# Tuning a minibinder against a plant disease resistance protein

The starting design is an 87-residue minibinder that lays one strand alongside a strand of its target and rests a helix against the neighbouring surface. The target is a disease resistance protein from Pentapetalae, possibly a single domain of it.

Target: MATLEKLPNLSILCLYDQPFIGRKMVCTPKGFPQLKSLILSNLYSLEEWCVGKEAMPSLCKLVIIKCFNLEMVPDGLRFITTLQELQIVDMPKSFEERIQVVNEEAGEDVFKVQHVPSIIIKTF

Starting design: SNNIKNGYSLRLILPLSEEDTKRFVEMLREKSEGVVKIYEIEVERLGPKLSKILVVFKDLEKMLEIIKEIFIELDVQDPIIILRRIN

Predicted structure:
Amino acid sequence: MATLEKLPNLSILCLYDQPFIGRKMVCTPKGFPQLKSLILSNLYSLEEWCVGKEAMPSLCKLVIIKCFNLEMVPDGLRFITTLQELQIVDMPKSFEERIQVVNEEAGEDVFKVQHVPSIIIKTF
Amino acid sequence: SNNIKNGYSLRLILPLSEEDTKRFVEMLREKSEGVVKIYEIEVERLGPKLSKILVVFKDLEKMLEIIKEIFIELDVQDPIIILRRIN
Repeated sequence: MATLEKLPNLSILCLYDQPFIGRKMVCTPKGFPQLKSLILSNLYSLEEWCVGKEAMPSLCKLVIIKCFNLEMVPDGLRFITTLQELQIVDMPKSFEERIQVVNEEAGEDVFKVQHVPSIIIKTF
Repeated sequence: SNNIKNGYSLRLILPLSEEDTKRFVEMLREKSEGVVKIYEIEVERLGPKLSKILVVFKDLEKMLEIIKEIFIELDVQDPIIILRRIN
């Protein structure tokens, strides 16, 4: 992760099938300075994702697919004001409910993503 | 199908001419010698200034450092990286 987040001009990153060992993934402050799109797929050991302040300052699109042990979106998403699209695909219902309004009650993580114009939740 | 265990597939989509693509692969082989074993390299030209390069290897951190050096030396713009664990 440390080398990836410092690559100059990196615009699109796709991580499949748990390329990093461990249950915690950290994007350090100011990491991924040019990244526009991030796709996280089948990170089956991932439980916690932390996003440092000012990380991914240009991020426009985030897709999270089949990360079955990821408990919640990172708090740091609330500071990524460039984010235009969030897609959540085949994630656990508990994860989805945290970012939705269910029975007129906002889930605990709605404040982290309420700035995002397009949130798409799909189950196949 | 690649049968390596605990290896990685790194797919790079790079806005490079045919000449710069060949240089990228040459640098990749040179910098990797004695440092990271490369199990597979595949190159596909997608257009006059667009290439897809697949690299299969086992040492993620060492390979990423090599890629970083090449990106700097060739001033690679807007790379797309697709990283996957093989197993």

All structures and binding changes here are computed predictions rather than measurements.

The binder's fourth strand forms backbone hydrogen bonds through P79, I81, L83 and R85 with the target stretch from S11 to Y16, and binder R84 makes a salt bridge with target D17. On the binder's second helix, L60, L64, K68 and F71 cover target F20, T3, L4 and L7, while binder E61 and E65 hydrogen-bond to target T3. Each step starts from the best design so far and is compared with it.

## Step 1: Q77Y and L83I

If Q77Y and L83I are engineered into this binder, the target is predicted to find it a looser partner. Binder Y77 lies against target N9, which the glutamine only grazed. Binder I83 keeps the leucine's contacts and adds target L4, and binder L60 reaches target P19. These added contacts do not explain the decline. Neither change is kept.

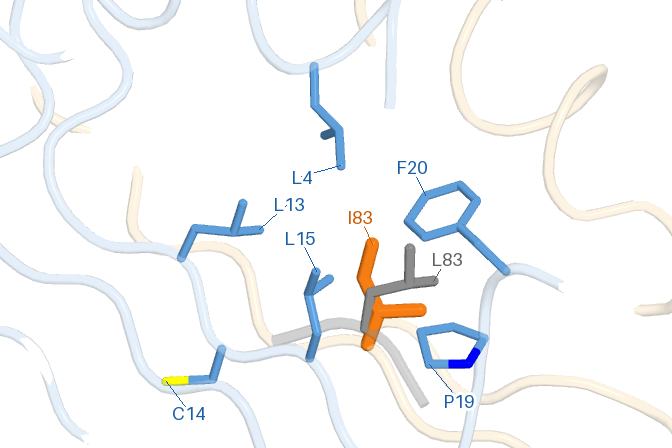
L83I among target L4, L15, P19 and F20, with the old side chain gray, the new one orange and target residues blue. Each close-up shows one of several predicted models, with close polar atoms joined by dashes; the text counts only contacts that most of the models share.

## Step 2: I80L and L83F

Carrying I80L and L83F, the binder is expected to attach far less firmly. Binder L80 still meets target I12, and binder F83 preserves the strand pairing while adding target F20. The ring may be too bulky for this site, but the two changes cannot be separated. Both are dropped.

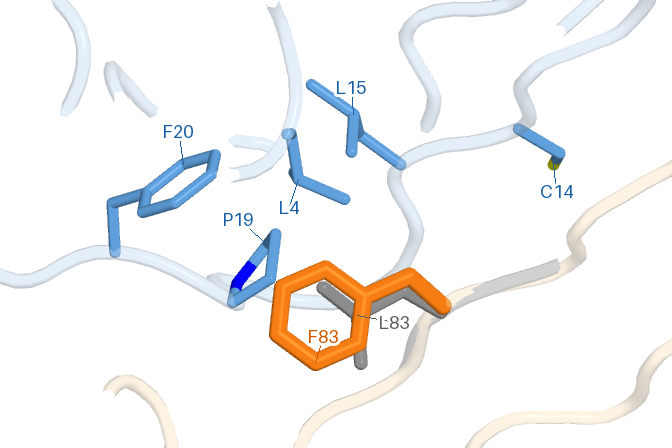
L83F with target L15, P19 and F20.

## Step 3: V76D and I80L

V76D and I80L in the binder greatly weaken predicted binding. Binder loop position 76 loses its backbone hydrogen bond to target N9, and binder R85 leaves target Q18, while position 80 stays against target I12. An aspartate near the interface without a good partner may be costly, since charged groups resist losing their water. The pair is discarded.

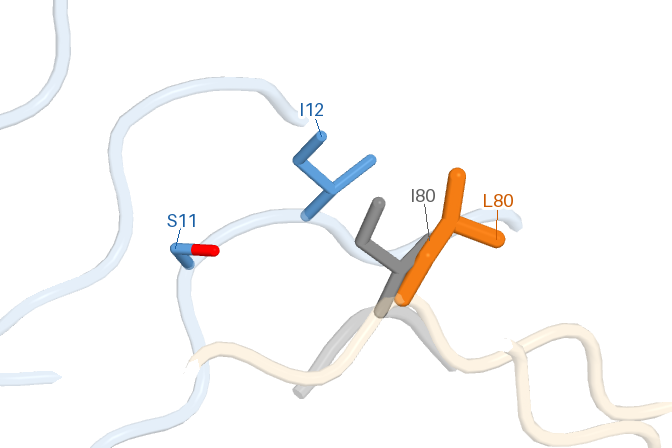
I80L beside target S11 and I12.

## Step 4: E65D and L83M

Under E65D and L83M, computed affinity goes down. Aspartate is one carbon shorter than glutamate, and binder D65 no longer hydrogen-bonds to target T3. The flexible binder M83 adds target L4 and F20, while binder R85 loses target Q18. The losses may outweigh the wider hydrophobic contact, and neither change stays.

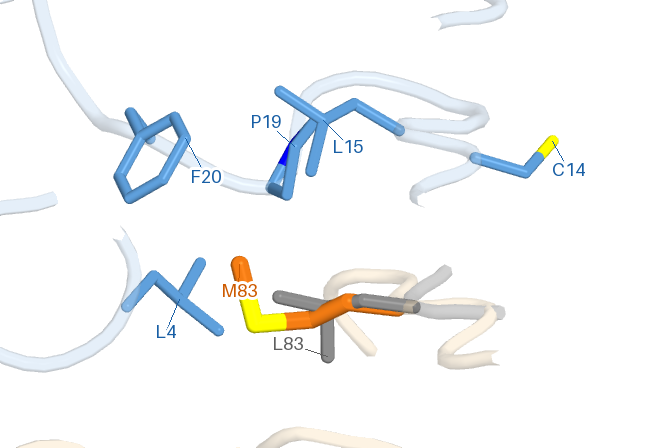
L83M with target L4, L15, P19 and F20.

## Step 5: Y8L and V76H

Y8L and V76H appear to impair modelled binding. Binder L8 touches target P19 as the tyrosine did, and binder R85 gains a hydrogen bond to that proline's backbone. However, binder H76 loses the backbone bond to target N9, as aspartate did, suggesting that valine positions this loop better. Both changes are set aside.

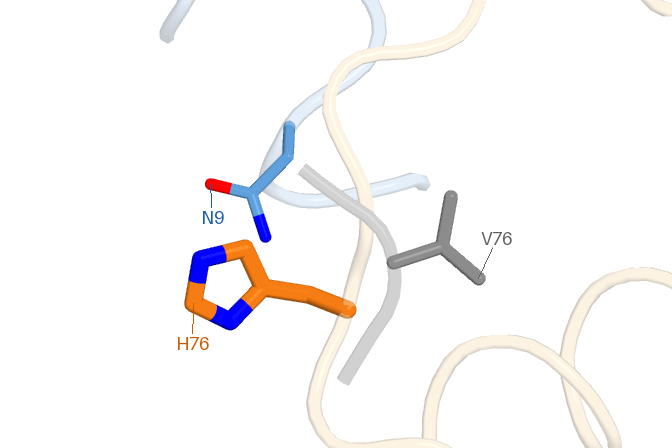
V76H next to target N9.

## Step 6: Q77S and R84Y

In the presence of Q77S and R84Y, predicted binding appears greatly diminished. Binder position 77 only brushes target N9 with either side chain. Binder Y84 still rests on target Y16 but, being neutral, gives up the salt bridge to target D17. That loss is the likelier cause, and the pair is not kept.

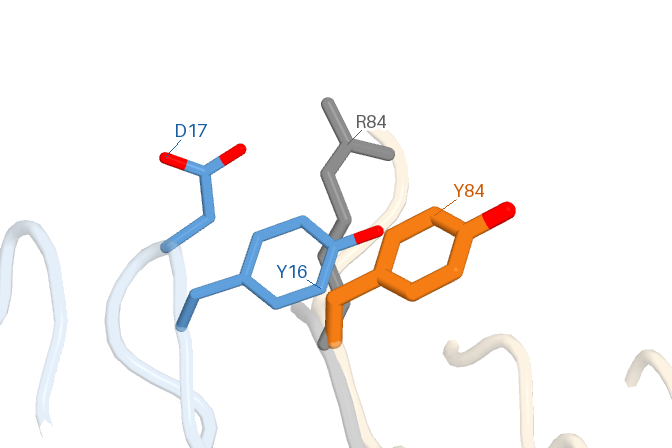
R84Y with target Y16 and D17.

## Step 7: E65Q and R85I

If E65Q and R85I are introduced, the target is expected to find the binder a much looser partner. Binder Q65 loses the hydrogen bond to target T3. Binder I85 touches target P19 but forfeits the backbone pairing with target Y16 and the contacts with D17 and Q18, suggesting that the strand's end has come loose. Both changes are dropped.

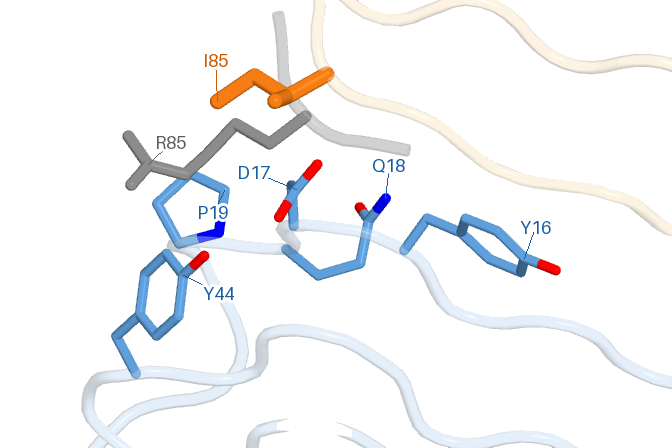
R85I near target Y16, D17, Q18 and P19.

## Step 8: Y8H and L60F

Carrying Y8H and L60F, the binder is predicted to attach less firmly. Binder H8 adds a hydrogen bond to the backbone of target P19, and binder F60 covers that proline as well as target F20. Meanwhile, binder L83 trades target P19 for L4, and binder E61 loses its bond to target T3. The new rings may disturb their neighbours, and neither is retained.

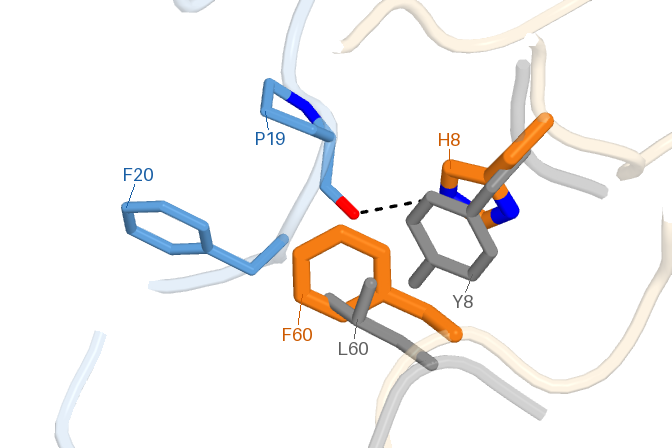
L60F and Y8H around target P19 and F20.

## Step 9: K68L and I81L

K68L and I81L in the binder weaken computed binding. Binder L68 stays against target L7, and binder L81 keeps its strand contacts while reaching target L4. Binder E65 loses its hydrogen bond to target T3, perhaps because the lysine helped orient it. The best design so far is unchanged.

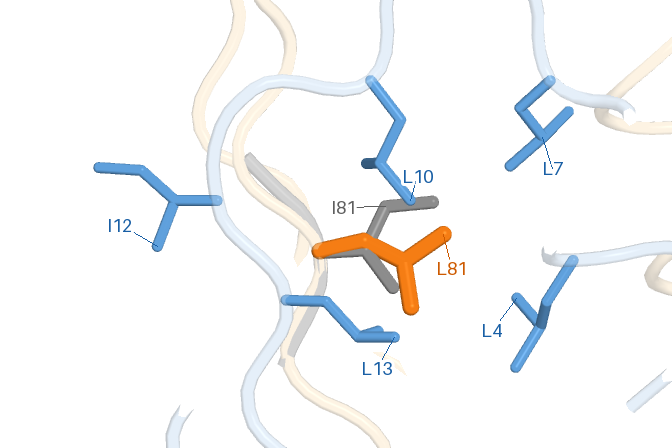
I81L among target L4, L10 and L13.

## Step 10: K68I and P79K

Under K68I and P79K, predicted affinity goes down sharply. Binder I68 adds contact with target T3, and binder K79 gains hydrogen bonds to the backbone of target P8 and N9. In exchange, the bonds from binder E65 to target T3 and from binder V76 to target N9 disappear. A long, charged side chain may sit poorly against target L10. Neither change is kept.

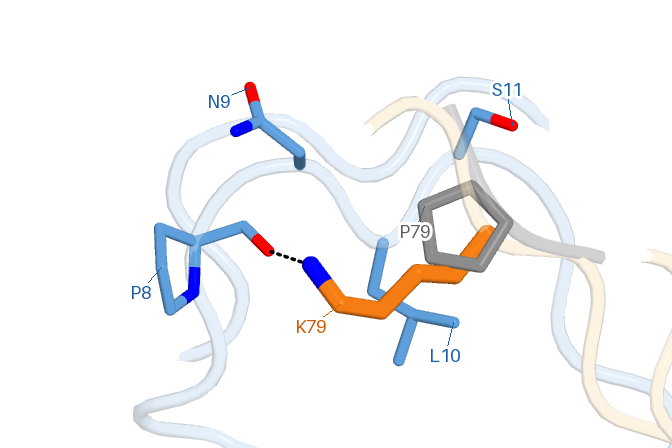
P79K beside target P8, N9, L10 and S11.

## Step 11: I80L and I82M

I80L and I82M appear to have essentially no effect on modelled binding. Binder L80 remains on target I12, while binder M82 keeps target C14 and lets go of Y16. Unless the changes offset each other, I80L is tolerated, which points to L83F and V76D as the main liabilities in steps 2 and 3. The pair is not carried forward.

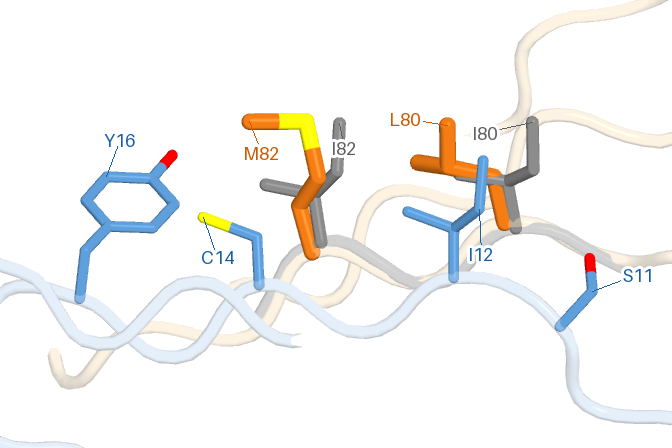
I82M and I80L with target I12, C14 and Y16.

## Step 12: F71G and R84K

In the presence of F71G and R84K, computed binding appears much diminished. Binder K84 preserves the arginine's contacts, including the salt bridge to target D17, whereas binder G71 loses target L7. Glycine removes a large hydrophobic surface and tends to destabilize helices, making it the more plausible cause. Both changes are discarded.

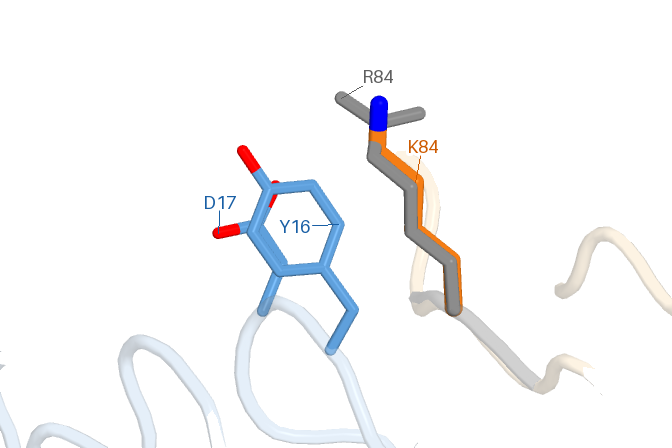
R84K with target Y16 and D17.

## Step 13: I72L and I81W

If I72L and I81W are built in, the target is predicted to find the binder a far looser partner. Beforehand, binder I72 just skims target P8, while binder I81 nestles against target L10 and L13. The variant cannot be placed reliably on the target, so its contacts are unknown. Tryptophan may simply be too large for the middle of the paired strand. The pair is dropped.

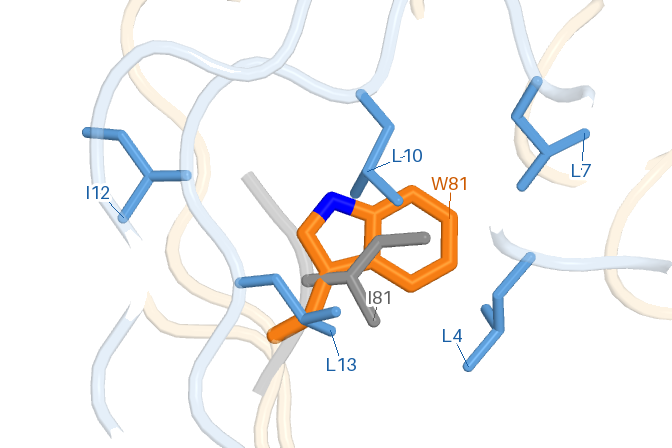
I81W with target L4, L7, L10 and L13.

## Step 14: K68R and I81V

Carrying K68R and I81V, the binder is expected to attach more firmly. Binder R68 keeps the positive charge and spans target K6 as well as L7. The smaller binder V81, branched in a way that suits strands, retains the isoleucine's contacts. Binder D78 gains a backbone hydrogen bond to target S11. Binder E65 loses its bond to target T3, so that loss alone is unlikely to explain the earlier declines. Either change could supply the gain, and both enter the best design so far.

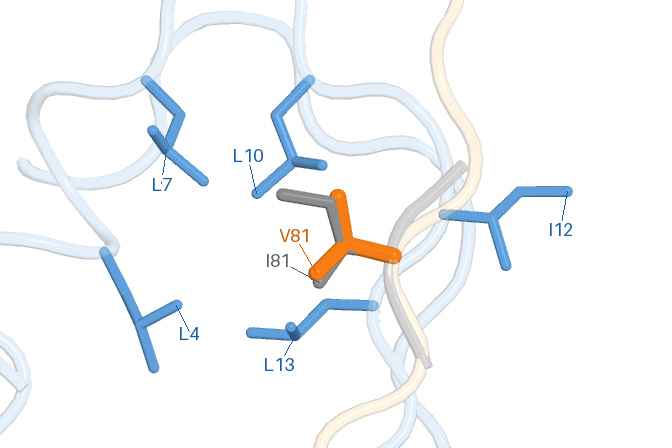
I81V among target L10, I12 and L13.

## Step 15: P79A and I82F

P79A and I82F in the binder strengthen predicted binding. Alanine has the backbone NH that proline lacks, and binder A79 pairs with the backbone of target N9 and I12 in addition to S11. Lysine also has that NH, so small size may matter too. Binder D78 shifts its backbone bond from target S11 to N9. Binder F82 covers target C14 and Y16, where the isoleucine had come to touch only C14. Both changes are carried forward, their separate contributions unknown.

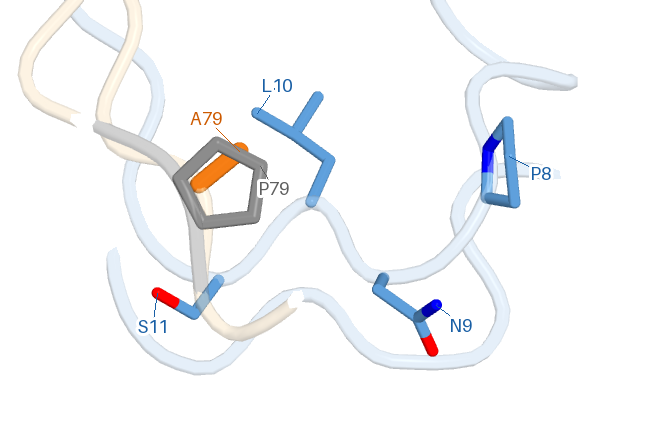
P79A beside target N9, L10 and S11.

## Step 16: E61A and F71T

Under E61A and F71T, modelled affinity goes down. Binder A61 cannot make the glutamate's hydrogen bond to target T3, and binder T71 scarcely reaches target L7 and P8, which the phenylalanine covered. Both changes thin the helix's contact with the target, and neither is kept.

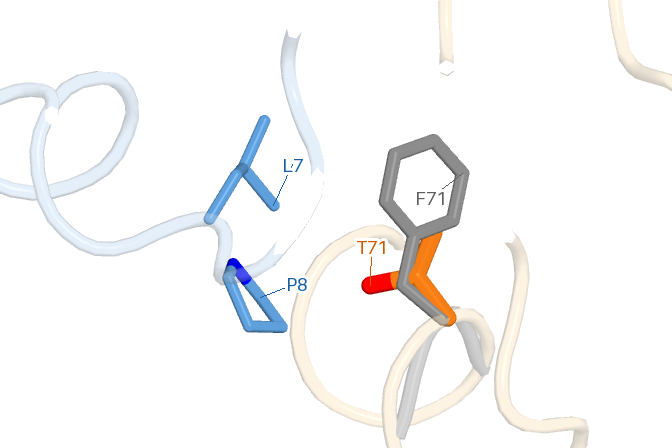
F71T near target L7 and P8.

## Step 17: R68A and R84K

R68A and R84K appear to impair predicted binding severely. Binder A68 keeps target K6 but loses L7, which binder I67 now touches. Binder K84 stays on target Y16 without the salt bridge to D17. Since lysine made that bridge in step 12, it seems a less dependable partner than arginine. Either loss could matter, and both arginines stay.

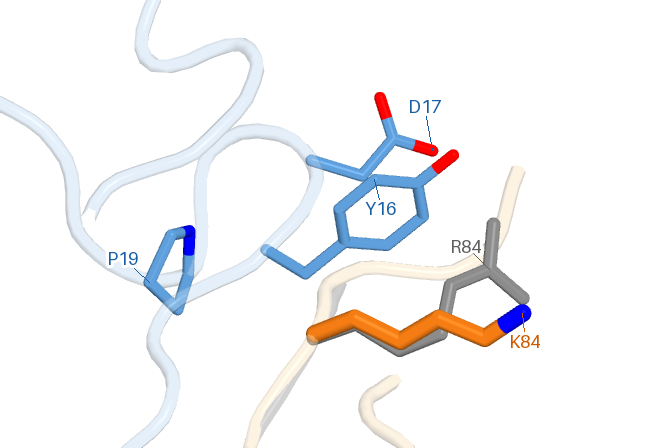
R84K with target Y16, D17 and P19.

## Step 18: S9Q and I80S

In the presence of S9Q and I80S, computed binding appears enhanced. Binder Q9 comes into light contact with target Y16, where the serine had no lasting partner. Binder S80 still meets target I12, and binder F82 loses target Y16. The contacts do not readily explain the gain. Both changes are kept.

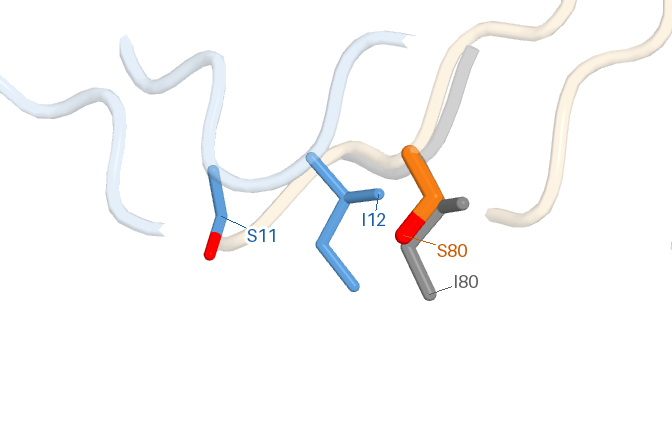
I80S beside target S11 and I12.

## The resulting design

The best design overall carries S9Q, K68R, P79A, I80S, I81V and I82F. It is predicted to bind far better than the starting design, and its interface is modelled with confidence.

Final design: SNNIKNGYQLRLILPLSEEDTKRFVEMLREKSEGVVKIYEIEVERLGPKLSKILVVFKDLEKMLEIIREIFIELDVQDASVFLRRIN

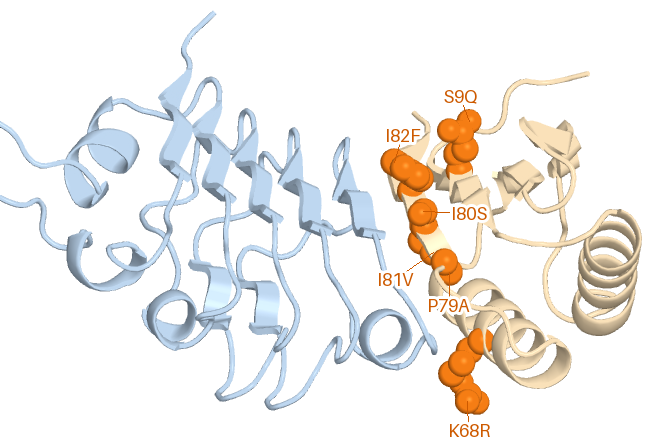
The whole final complex, with the target pale blue, the binder pale orange and side chains that differ from the start as orange spheres.

## What this target wants from a binder

The predictions favor a binder whose positions 78 to 85 pair backbone to backbone with the target from N9 to D17. Because the changes came in pairs, the preferences at single positions are inferences.

Along the binder strand, the favored residues are compact at 79 and 81, with alanine against target L10 and valine against target L10 and L13. Phenylalanine at 82 covers target C14, and leucine at 83 meets target L15 and P19. Arginine at 84 supplies the salt bridge to target D17, and arginine at 85 accompanies an intact strand end. Binder position 80 needs no large hydrophobic group, since serine serves there, at least alongside binder Q9.

On the binder helix, the predictions favor arginine at 68 and phenylalanine at 71 over target K6, L7 and P8. Binder L60 and L64 provide further hydrophobic contact, binder E61 hydrogen-bonds to target T3, and binder V76 links the loop to target N9.

The predictions disfavor variants with long or bulky residues at binder 79 or 81, replacements for V76, L83, R84 or R85, or small side chains at 68 or 71. Several variants touch more of the target yet are predicted to bind less well, so a side chain's fit seems to matter more than its reach.